Designing a minibinder against HndA

The target is the NADP-reducing hydrogenase subunit HndA from Planctomycetota.

Target sequence: MAERILTDKMIEEIRAFIPRYPSKQAVTVPALHIVNEHLRCVPRQAVVEIAQILELHPSQVQDTLTFYGYFKQDAPGGKCRVWVCRSIACALRGADELLEHLEHKLHVKAGETTPDGRISLEYAECLGACEHAPCILANDDLHQSVSPEQAEQLVASVK

Starting binder sequence: SSEEDEEKMKNFLYDLQFLVEKGIVKSEEEADKLFEKFLKMAGFESPEFVKEARRMHREFVKEIFENQ

The two are predicted to dock like this:
Amino acid sequence: MAERILTDKMIEEIRAFIPRYPSKQAVTVPALHIVNEHLRCVPRQAVVEIAQILELHPSQVQDTLTFYGYFKQDAPGGKCRVWVCRSIACALRGADELLEHLEHKLHVKAGETTPDGRISLEYAECLGACEHAPCILANDDLHQSVSPEQAEQLVASVK
Amino acid sequence: SSEEDEEKMKNFLYDLQFLVEKGIVKSEEEADKLFEKFLKMAGFESPEFVKEARRMHREFVKEIFENQ
Repeated sequence: MAERILTDKMIEEIRAFIPRYPSKQAVTVPALHIVNEHLRCVPRQAVVEIAQILELHPSQVQDTLTFYGYFKQDAPGGKCRVWVCRSIACALRGADELLEHLEHKLHVKAGETTPDGRISLEYAECLGACEHAPCILANDDLHQSVSPEQAEQLVASVK
Repeated sequence: SSEEDEEKMKNFLYDLQFLVEKGIVKSEEEADKLFEKFLKMAGFESPEFVKEARRMHREFVKEIFENQ
């Protein structure tokens, strides 16, 4: 049998939601979030294990994961996920050069994670702040009118 | 059945509440986009239920974002 991927701590955190929700199916998104926080992705095996905990079919968990689209399945994201906006407004203000600058600084391409697991570099079509381009989203923190130096400081501060 | 549809809607609202609480869904506009996607996928056949679901969603979103 495959080795268990969810730790006892993750399972305990997931189970703590069960009495607070009207059904085990309603705990699916919290469970996906917990796993994503610990593993930086939600591997296929984790979907199966969540389904076992919640007494659901794995397809129910997978459908929820796919529907919302906030969690990666295939590779761990880094400790800090950095999204560079590539909207038209951001591109006109140097977002592509900013992305290339970070790629050179971090020695990765967009879509990749640094070997030390600190930074995942991504791009997005729009972060909703085009008036203040170029924009970077670092995990949940939106940074606006970002210079290359500010972007370097941001990624350097991630431990 | 009507009970299944009610459960689907209830689960969606709990999902949305959690996503807003964690800062993953950041605006009423984003929440409304998720709701429209949910309605399309849920396939509620009763027009009366869809109307009630829209009222529930609107009231819920107003409460969540007005209390921030």

All structures and binding outcomes here are computed predictions rather than measurements.

1. Problem: Is the interaction likely to be reinforced by changing the binder's phenylalanine 12 to leucine and phenylalanine 18 to isoleucine? Solution: No, likely undermined severely, and the starting design remains the reference. Both positions lie in helix 1. Phe12 only grazes the target's Tyr68, whereas Phe18 packs against its Phe17, Val29, Pro30 and His33. The mutant cannot be placed on the target with confidence. Losing a broad ring from that largely hydrophobic patch is a plausible cause, though neither substitution is tested alone.

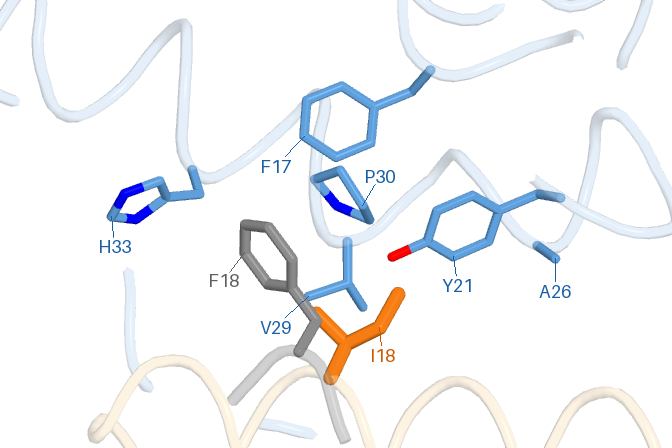
Phenylalanine 18 (gray) to isoleucine (orange), overlaid on the reference pose, with the target's Phe17, Val29, Pro30 and His33 in blue. The close-ups each come from a single predicted structure, whose polar contacts are dashed; only those that persist from model to model count as bonds in the text.

2. Problem: Is a mutant with lysine 26 to glutamine and glutamate 30 to glutamine predicted to bind worse? Solution: Yes, worse. Loop position 26 only skims the target with either side chain. In helix 2, Glu30 hydrogen-bonds to the target's Tyr70, while Gln30 merely brushes its Cys126, Leu127 and Gly128. The binder's Val25 also leaves Tyr70, although Phe38 gains packing on the target's Phe67. A charged carboxylate may hold the tyrosine hydroxyl better than a neutral amide does.

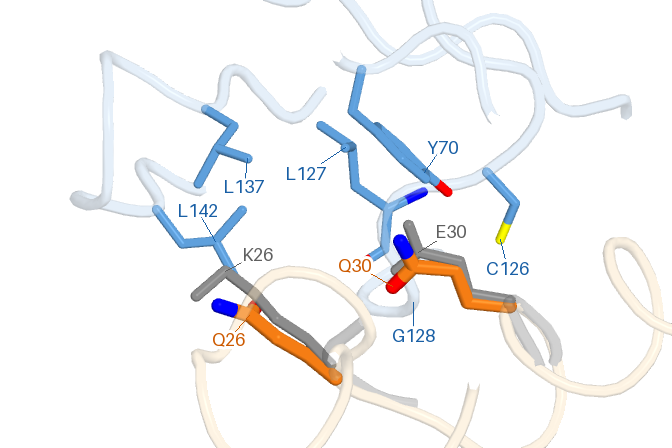
Lysine 26 and glutamate 30 to glutamine, with the target's Tyr70, Cys126, Leu127 and Leu142.

3. Problem: What is the predicted binding outcome of glutamate 7 to glutamine with phenylalanine 18 to leucine? Solution: A large reduction, with no reliable binding arrangement. Glu7, early in helix 1, hardly reaches the target's Ser23, so suspicion falls on position 18 again. Leucine is hydrophobic, but may be too small to span the target's surface from Phe17 to His33.

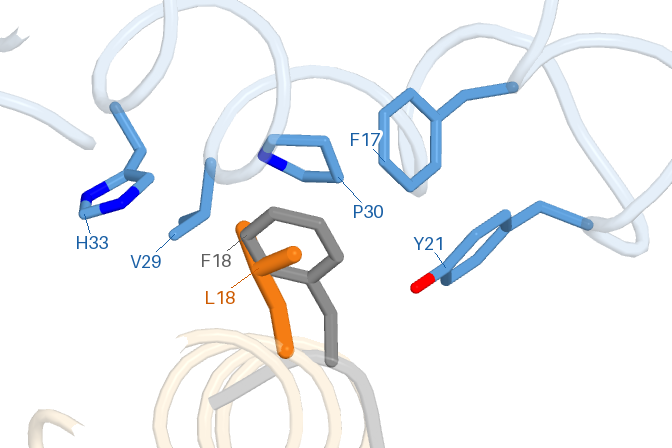
Phenylalanine 18 to leucine, with the target's Phe17, Val29, Pro30 and His33.

4. Problem: Which label fits the predicted effect of glutamate 7 to glutamine with asparagine 11 to aspartate: beneficial, detrimental or neutral? Solution: Beneficial, and this mutant becomes the reference. Gln7 stays at the fringe, near the target's Pro22 and Ser23. One helical turn along, Asn11 makes only glancing contact, but Asp11 hydrogen-bonds to the target's Ser23 and packs against its Gln25 and Ala26. A carboxylate is a good acceptor for a serine hydroxyl, which probably explains the gain. Since Gln7 is tolerated here, Leu18 looks responsible for the previous loss.

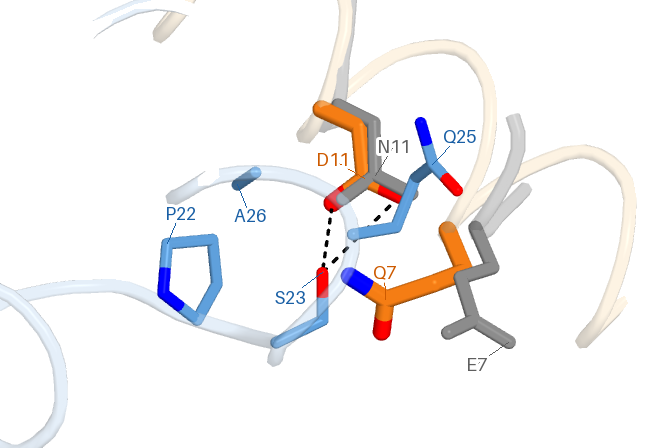
Asparagine 11 to aspartate and glutamate 7 to glutamine, with the target's Pro22, Ser23, Gln25 and Ala26.

5. Problem: Which is expected to bind more strongly, the reference or a mutant with glutamine 7 to isoleucine and lysine 37 to isoleucine? Solution: The reference, by far. Gln7 is peripheral, but Lys37 in helix 2 lies against the target's Phe67 and hydrogen-bonds to its backbone. Isoleucine has neither lysine's reach nor its amino group. That may be why no dependable complex emerges, although Ile7 could contribute.

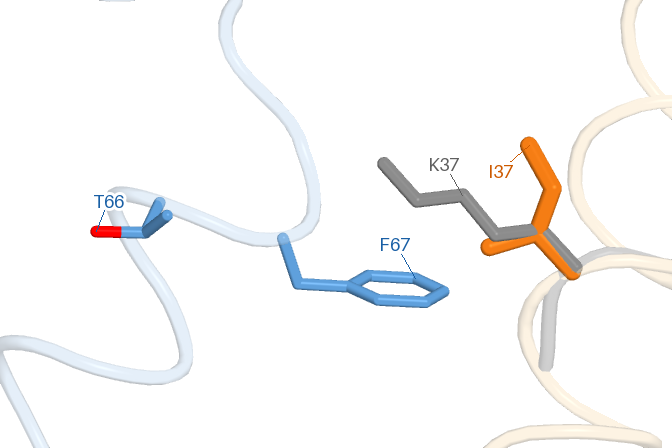
Lysine 37 to isoleucine, overlaid on the reference pose, with the target's Thr66 and Phe67.

6. Problem: Is the interaction likely to be reinforced by isoleucine 24 to leucine with phenylalanine 38 to isoleucine? Solution: No, likely undermined. In the binder's loop, Leu24 rests on the target's Tyr70 and Phe71 just as Ile24 does. In helix 2, Ile38 packs on the target's Phe67, which Phe38 only grazes in this reference. These contacts do not explain the decline.

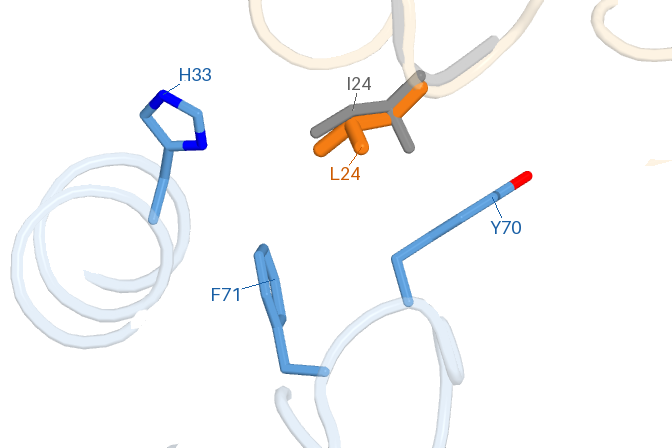
Isoleucine 24 to leucine, with the target's His33, Tyr70 and Phe71.

7. Problem: Is a mutant with aspartate 15 to glutamine and phenylalanine 60 to leucine predicted to bind worse? Solution: No, better, and both substitutions enter the reference. In helix 1, Asp15 packs on the target's Val29 and Tyr68 and hydrogen-bonds to Tyr68. Gln15 keeps these contacts, adds packing on Ala26, and hydrogen-bonds to the backbone of Gln25 and Ala26. Its longer side chain can both donate and accept hydrogen bonds, which seems to suit this spot. The binder's Phe38 also settles onto the target's Phe67, while Asp11 loses its packing on Gln25. Position 60, in helix 3, stays clear of the target, though an indirect effect is possible.

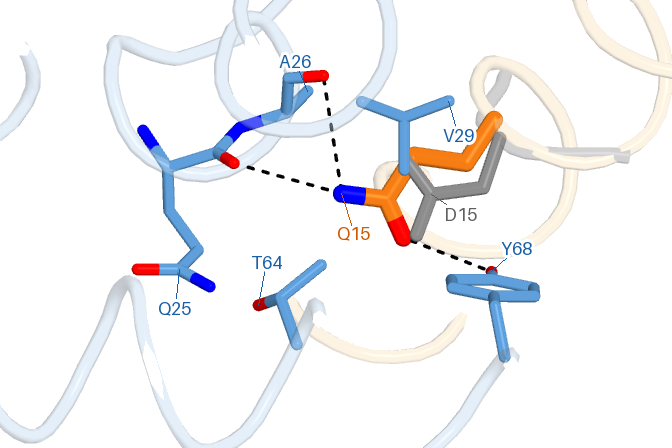
Aspartate 15 to glutamine, with the target's Gln25, Ala26, Val29 and Tyr68.

8. Problem: What is the predicted binding outcome of glutamine 15 to glutamate with phenylalanine 18 to methionine? Solution: A steep reduction, leaving the binder's placement uncertain. Glutamate lacks the amide with which Gln15 can donate hydrogen bonds to the target's backbone, and flexible methionine offers no flat ring to its Phe17 and Pro30. Either could matter, although the earlier designs do dock with an acidic residue at position 15.

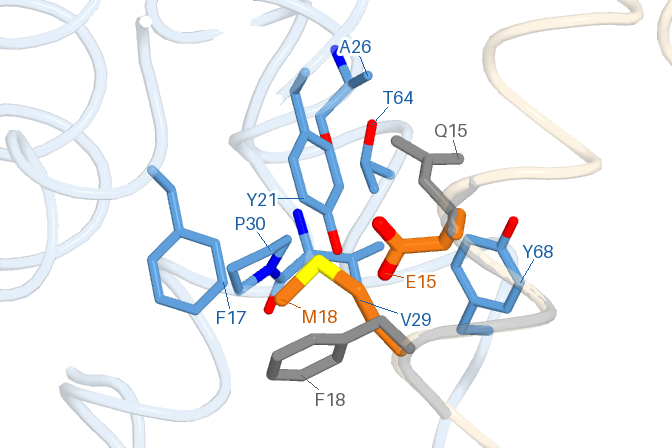
Glutamine 15 to glutamate and phenylalanine 18 to methionine, overlaid on the reference pose, with the target's Phe17, Ala26, Val29, Pro30 and Tyr68.

9. Problem: Is phenylalanine 12 to leucine with leucine 34 to methionine predicted to be beneficial, detrimental or neutral? Solution: Detrimental. Position 12 remains marginal. In helix 2, Leu34 touches the target's Tyr68 and Tyr70, but Met34 keeps only Tyr68. The binder's Gln15 loses its bond to Ala26 and its packing on Tyr68, and Ile24 leaves Phe71. New contacts, from the binder's Lys26 to the target's Leu137 and a salt bridge from Lys33 to the target's Glu125, apparently do not compensate. Leu12 still permits docking, which points to Ile18 as the main trouble in the first mutant.

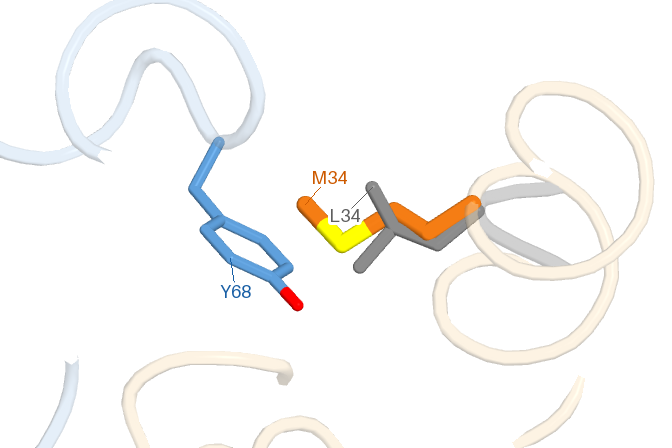
Leucine 34 to methionine, with the target's Tyr68.

10. Problem: Which is expected to bind more strongly, the reference or a mutant with glutamine 7 to phenylalanine and tyrosine 14 to glutamate? Solution: The reference, by a wide margin. Phe7 makes no lasting contact. In helix 1, Glu14 still lies against the target's Tyr21 and Pro22, but a charged group is probably a poor replacement for an aromatic ring beside those rings. The binder's Gln15 also gives up its hydrogen bonds to Gln25, Ala26 and Tyr68 for one to the backbone of Val29, suggesting that the helix shifts.

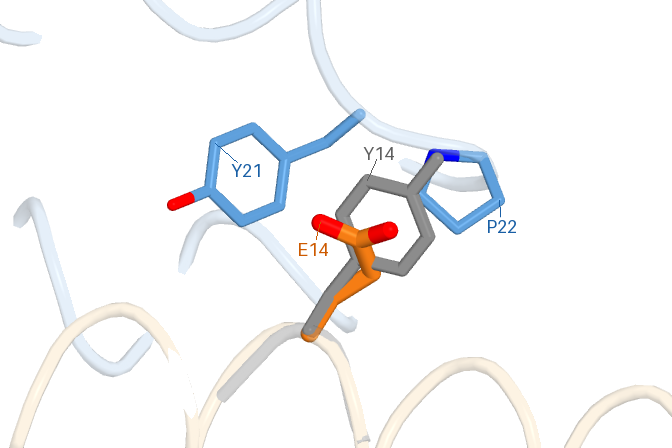
Tyrosine 14 to glutamate, with the target's Tyr21 and Pro22.

11. Problem: Is the interaction likely to be reinforced by leucine 16 to glutamate with leucine 19 to isoleucine? Solution: No, likely undermined. Both sit in helix 1. Leu16 grazes the target's Tyr68, and Glu16 loses even that. Leu19 packs among the target's Val29, Tyr68 and Tyr70, whereas Ile19, branched nearer the backbone, reaches only Tyr68. The binder's Gln15 again trades its hydrogen bonds for one to Val29. Added packing, of the binder's Phe12 on Phe67 and Lys26 on Leu137, seems not to make up the difference.

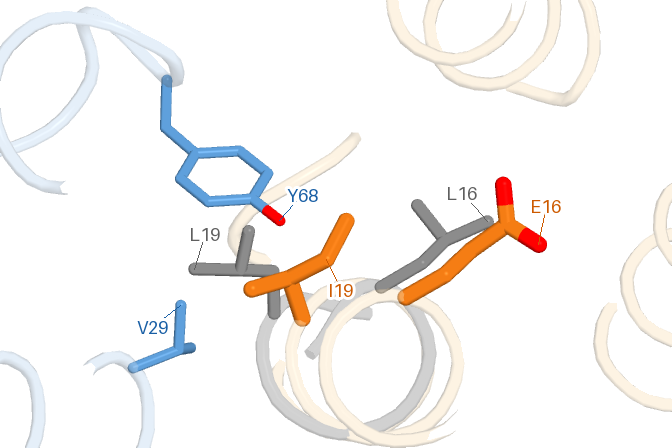
Leucine 16 to glutamate and leucine 19 to isoleucine, with the target's Val29 and Tyr68.

12. Problem: Is a mutant with aspartate 11 to threonine and phenylalanine 38 to isoleucine predicted to bind worse? Solution: Yes, much worse. Thr11 keeps the packing on the target's Ala26 but drops the hydrogen bond to Ser23, while Ile38 still meets Phe67. The binder's Gln15 loses its bond to Ala26 and Leu34 leaves Tyr70, though Ile24 gains His33. The missing serine bond is a likely cause, but Ile38 also appears in the weaker sixth mutant and may share the blame.

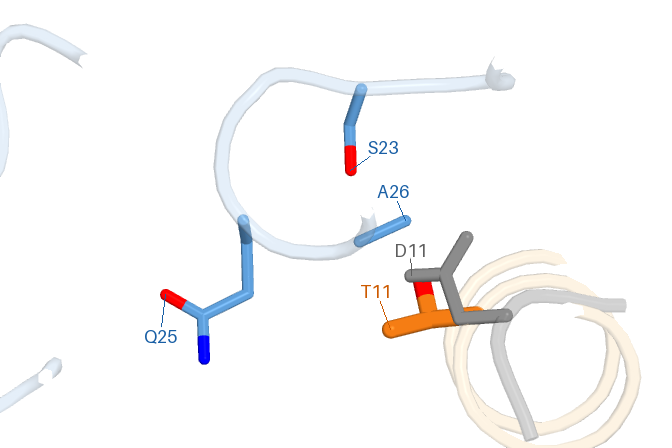
Aspartate 11 to threonine, with the target's Ser23, Gln25 and Ala26.

13. Problem: What is the predicted binding outcome of isoleucine 24 to tryptophan with leucine 34 to tryptophan? Solution: No meaningful shift, so the reference stays. Trp24 keeps the target's Tyr70 and Phe71, reaches Arg81, and hydrogen-bonds to His33 and, through its own backbone, to Tyr70. Trp34 keeps Tyr68 and Tyr70, adds Phe67, and also hydrogen-bonds to Tyr70. The binder's Lys26 gains Leu137, but Gln15 loses its bond to Ala26 and Phe38 leaves Phe67. There seems to be room for large rings here, with gains and losses perhaps cancelling.

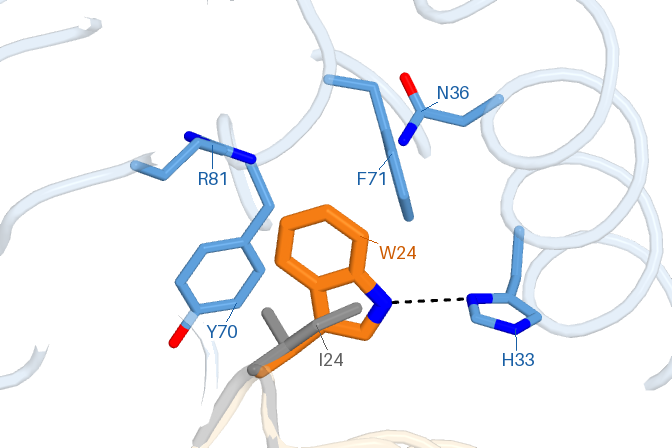
Isoleucine 24 to tryptophan, with the target's His33, Tyr70, Phe71 and Arg81.

14. Problem: Is phenylalanine 12 to arginine with phenylalanine 18 to leucine predicted to be beneficial, detrimental or neutral? Solution: Strongly detrimental, with no convincing fit to the target. Arg12 puts a charge where Phe12 skims the target's Phe67 and Tyr68, and Leu18 again removes the ring from the patch around Val29 and Pro30. The improvements elsewhere in helix 1 do not rescue this pair.

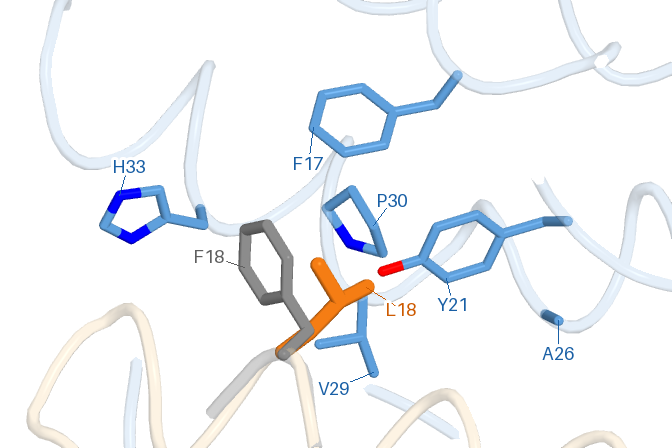
Phenylalanine 18 to leucine, overlaid on the reference pose, with the target's Phe17, Val29, Pro30 and His33.

15. Problem: Which is expected to bind more strongly, the reference or a mutant with methionine 9 to leucine and lysine 51 to glutamate? Solution: Neither; they look equivalent, and the reference is kept. Position 9 in helix 1 and position 51 in helix 3 have no stable target contact before or after, which is probably why even a charge reversal passes unnoticed. The binder's Phe38 slips off the target's Phe67 at no evident cost.

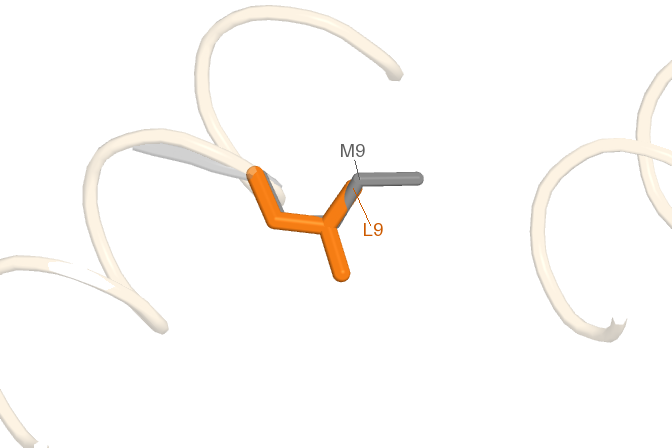
Methionine 9 to leucine, with no target residue near enough to be drawn.

16. Problem: Is the interaction likely to be reinforced by glutamine 7 to isoleucine with phenylalanine 18 to valine? Solution: No, likely undermined badly, and the binder finds no trustworthy position. Valine is the smallest replacement tried at 18 and presumably covers little of the target's Phe17, Val29, Pro30 and His33. Ile7 only replaces a light touch on Pro22 and Ser23, but it also occurs in the fifth mutant and cannot be cleared.

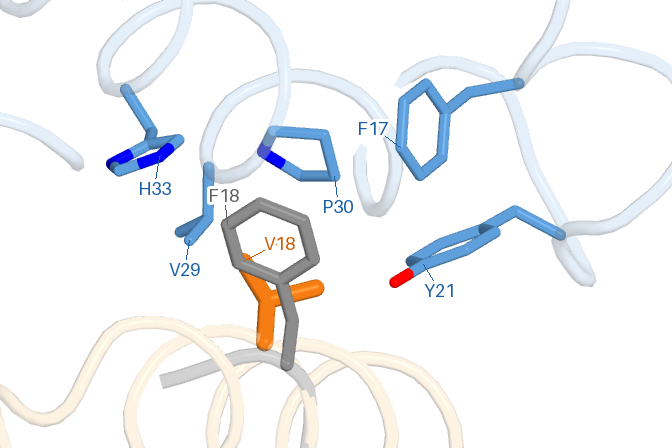
Phenylalanine 18 to valine, overlaid on the reference pose, with the target's Phe17, Val29, Pro30 and His33.

17. Problem: Is a mutant with phenylalanine 12 to isoleucine and valine 25 to asparagine predicted to bind worse? Solution: Yes, far worse, with no well-defined complex. Val25 in the loop packs on the target's Tyr70, and polar asparagine may suit that ring poorly. Phe12 makes only faint contact with the target's Phe67 and Tyr68, yet every mutant replacing it scores lower, so it might support the binder's own fold.

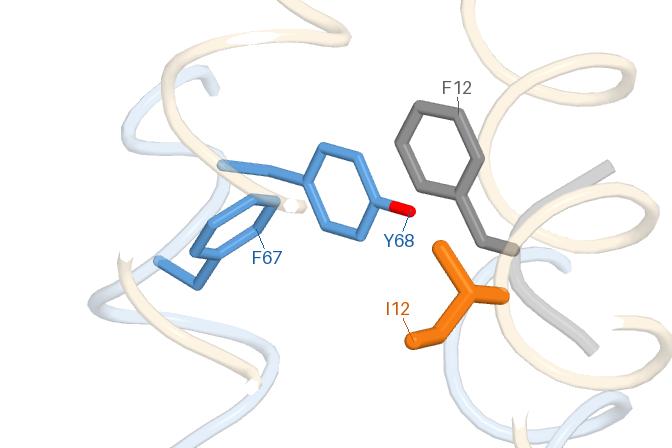
Phenylalanine 12 to isoleucine, overlaid on the reference pose, with the target's Phe67 and Tyr68.

18. Problem: What is the predicted binding outcome of aspartate 11 to methionine with lysine 22 to phenylalanine? Solution: A reduction. Met11 packs on the target's Gln25 and Ala26 but gives up the hydrogen bond to Ser23. Late in helix 1, Phe22 leans on the target's His33 as Lys22 does. The binder's Ile24 gains His33, while Gln15 loses its bond to Gln25 and Phe38 leaves Phe67. As with threonine, packing alone at position 11 seems a poor exchange for the serine bond.

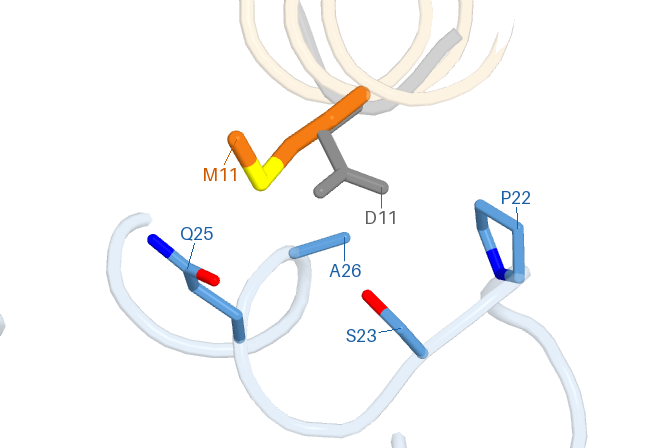
Aspartate 11 to methionine, with the target's Ser23, Gln25 and Ala26.

The best design is the seventh mutant, which carries glutamate 7 to glutamine, asparagine 11 to aspartate, aspartate 15 to glutamine and phenylalanine 60 to leucine. It is predicted to bind far better than the start, through a confidently modelled interface.

Final binder sequence: SSEEDEQKMKDFLYQLQFLVEKGIVKSEEEADKLFEKFLKMAGFESPEFVKEARRMHRELVKEIFENQ

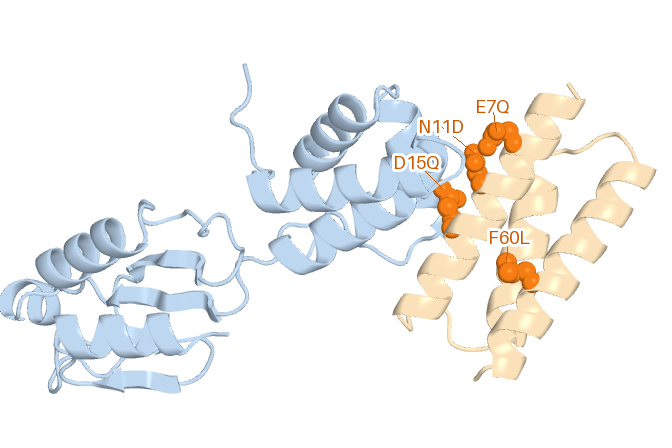
The whole final complex, with the target in pale blue, the binder in pale orange and the substituted side chains as orange spheres.

Along the binder's helix 1, the predictions favor aromatic rings and well-placed polar groups: Phe18 against the target's Phe17, Val29, Pro30 and His33, and Tyr14 against its Tyr21 and Pro22. They favor an acceptor like Asp11 for the target's Ser23, and an amide like Gln15 for its Tyr68 and the backbone of Gln25 and Ala26.

On the target's aromatic stretch of Phe67, Tyr68, Tyr70 and Phe71, they favor hydrophobic side chains from the binder's Leu19, Ile24, Val25, Leu34, Phe38 and Met41. Beside these, the binder's Glu30 bonds to Tyr70 and Lys37 to the backbone of Phe67.

Since the substitutions come in pairs, individual roles remain inferences. The predictions weigh most consistently against aliphatic replacements for the binder's Phe18, and also against replacing Phe12, putting a charge at 14 or a polar residue at 25, and giving up the hydrogen bonds at 11, 15, 30 or 37. Tryptophans at 24 and 34 are tolerated together, but their extra contacts bring no predicted gain.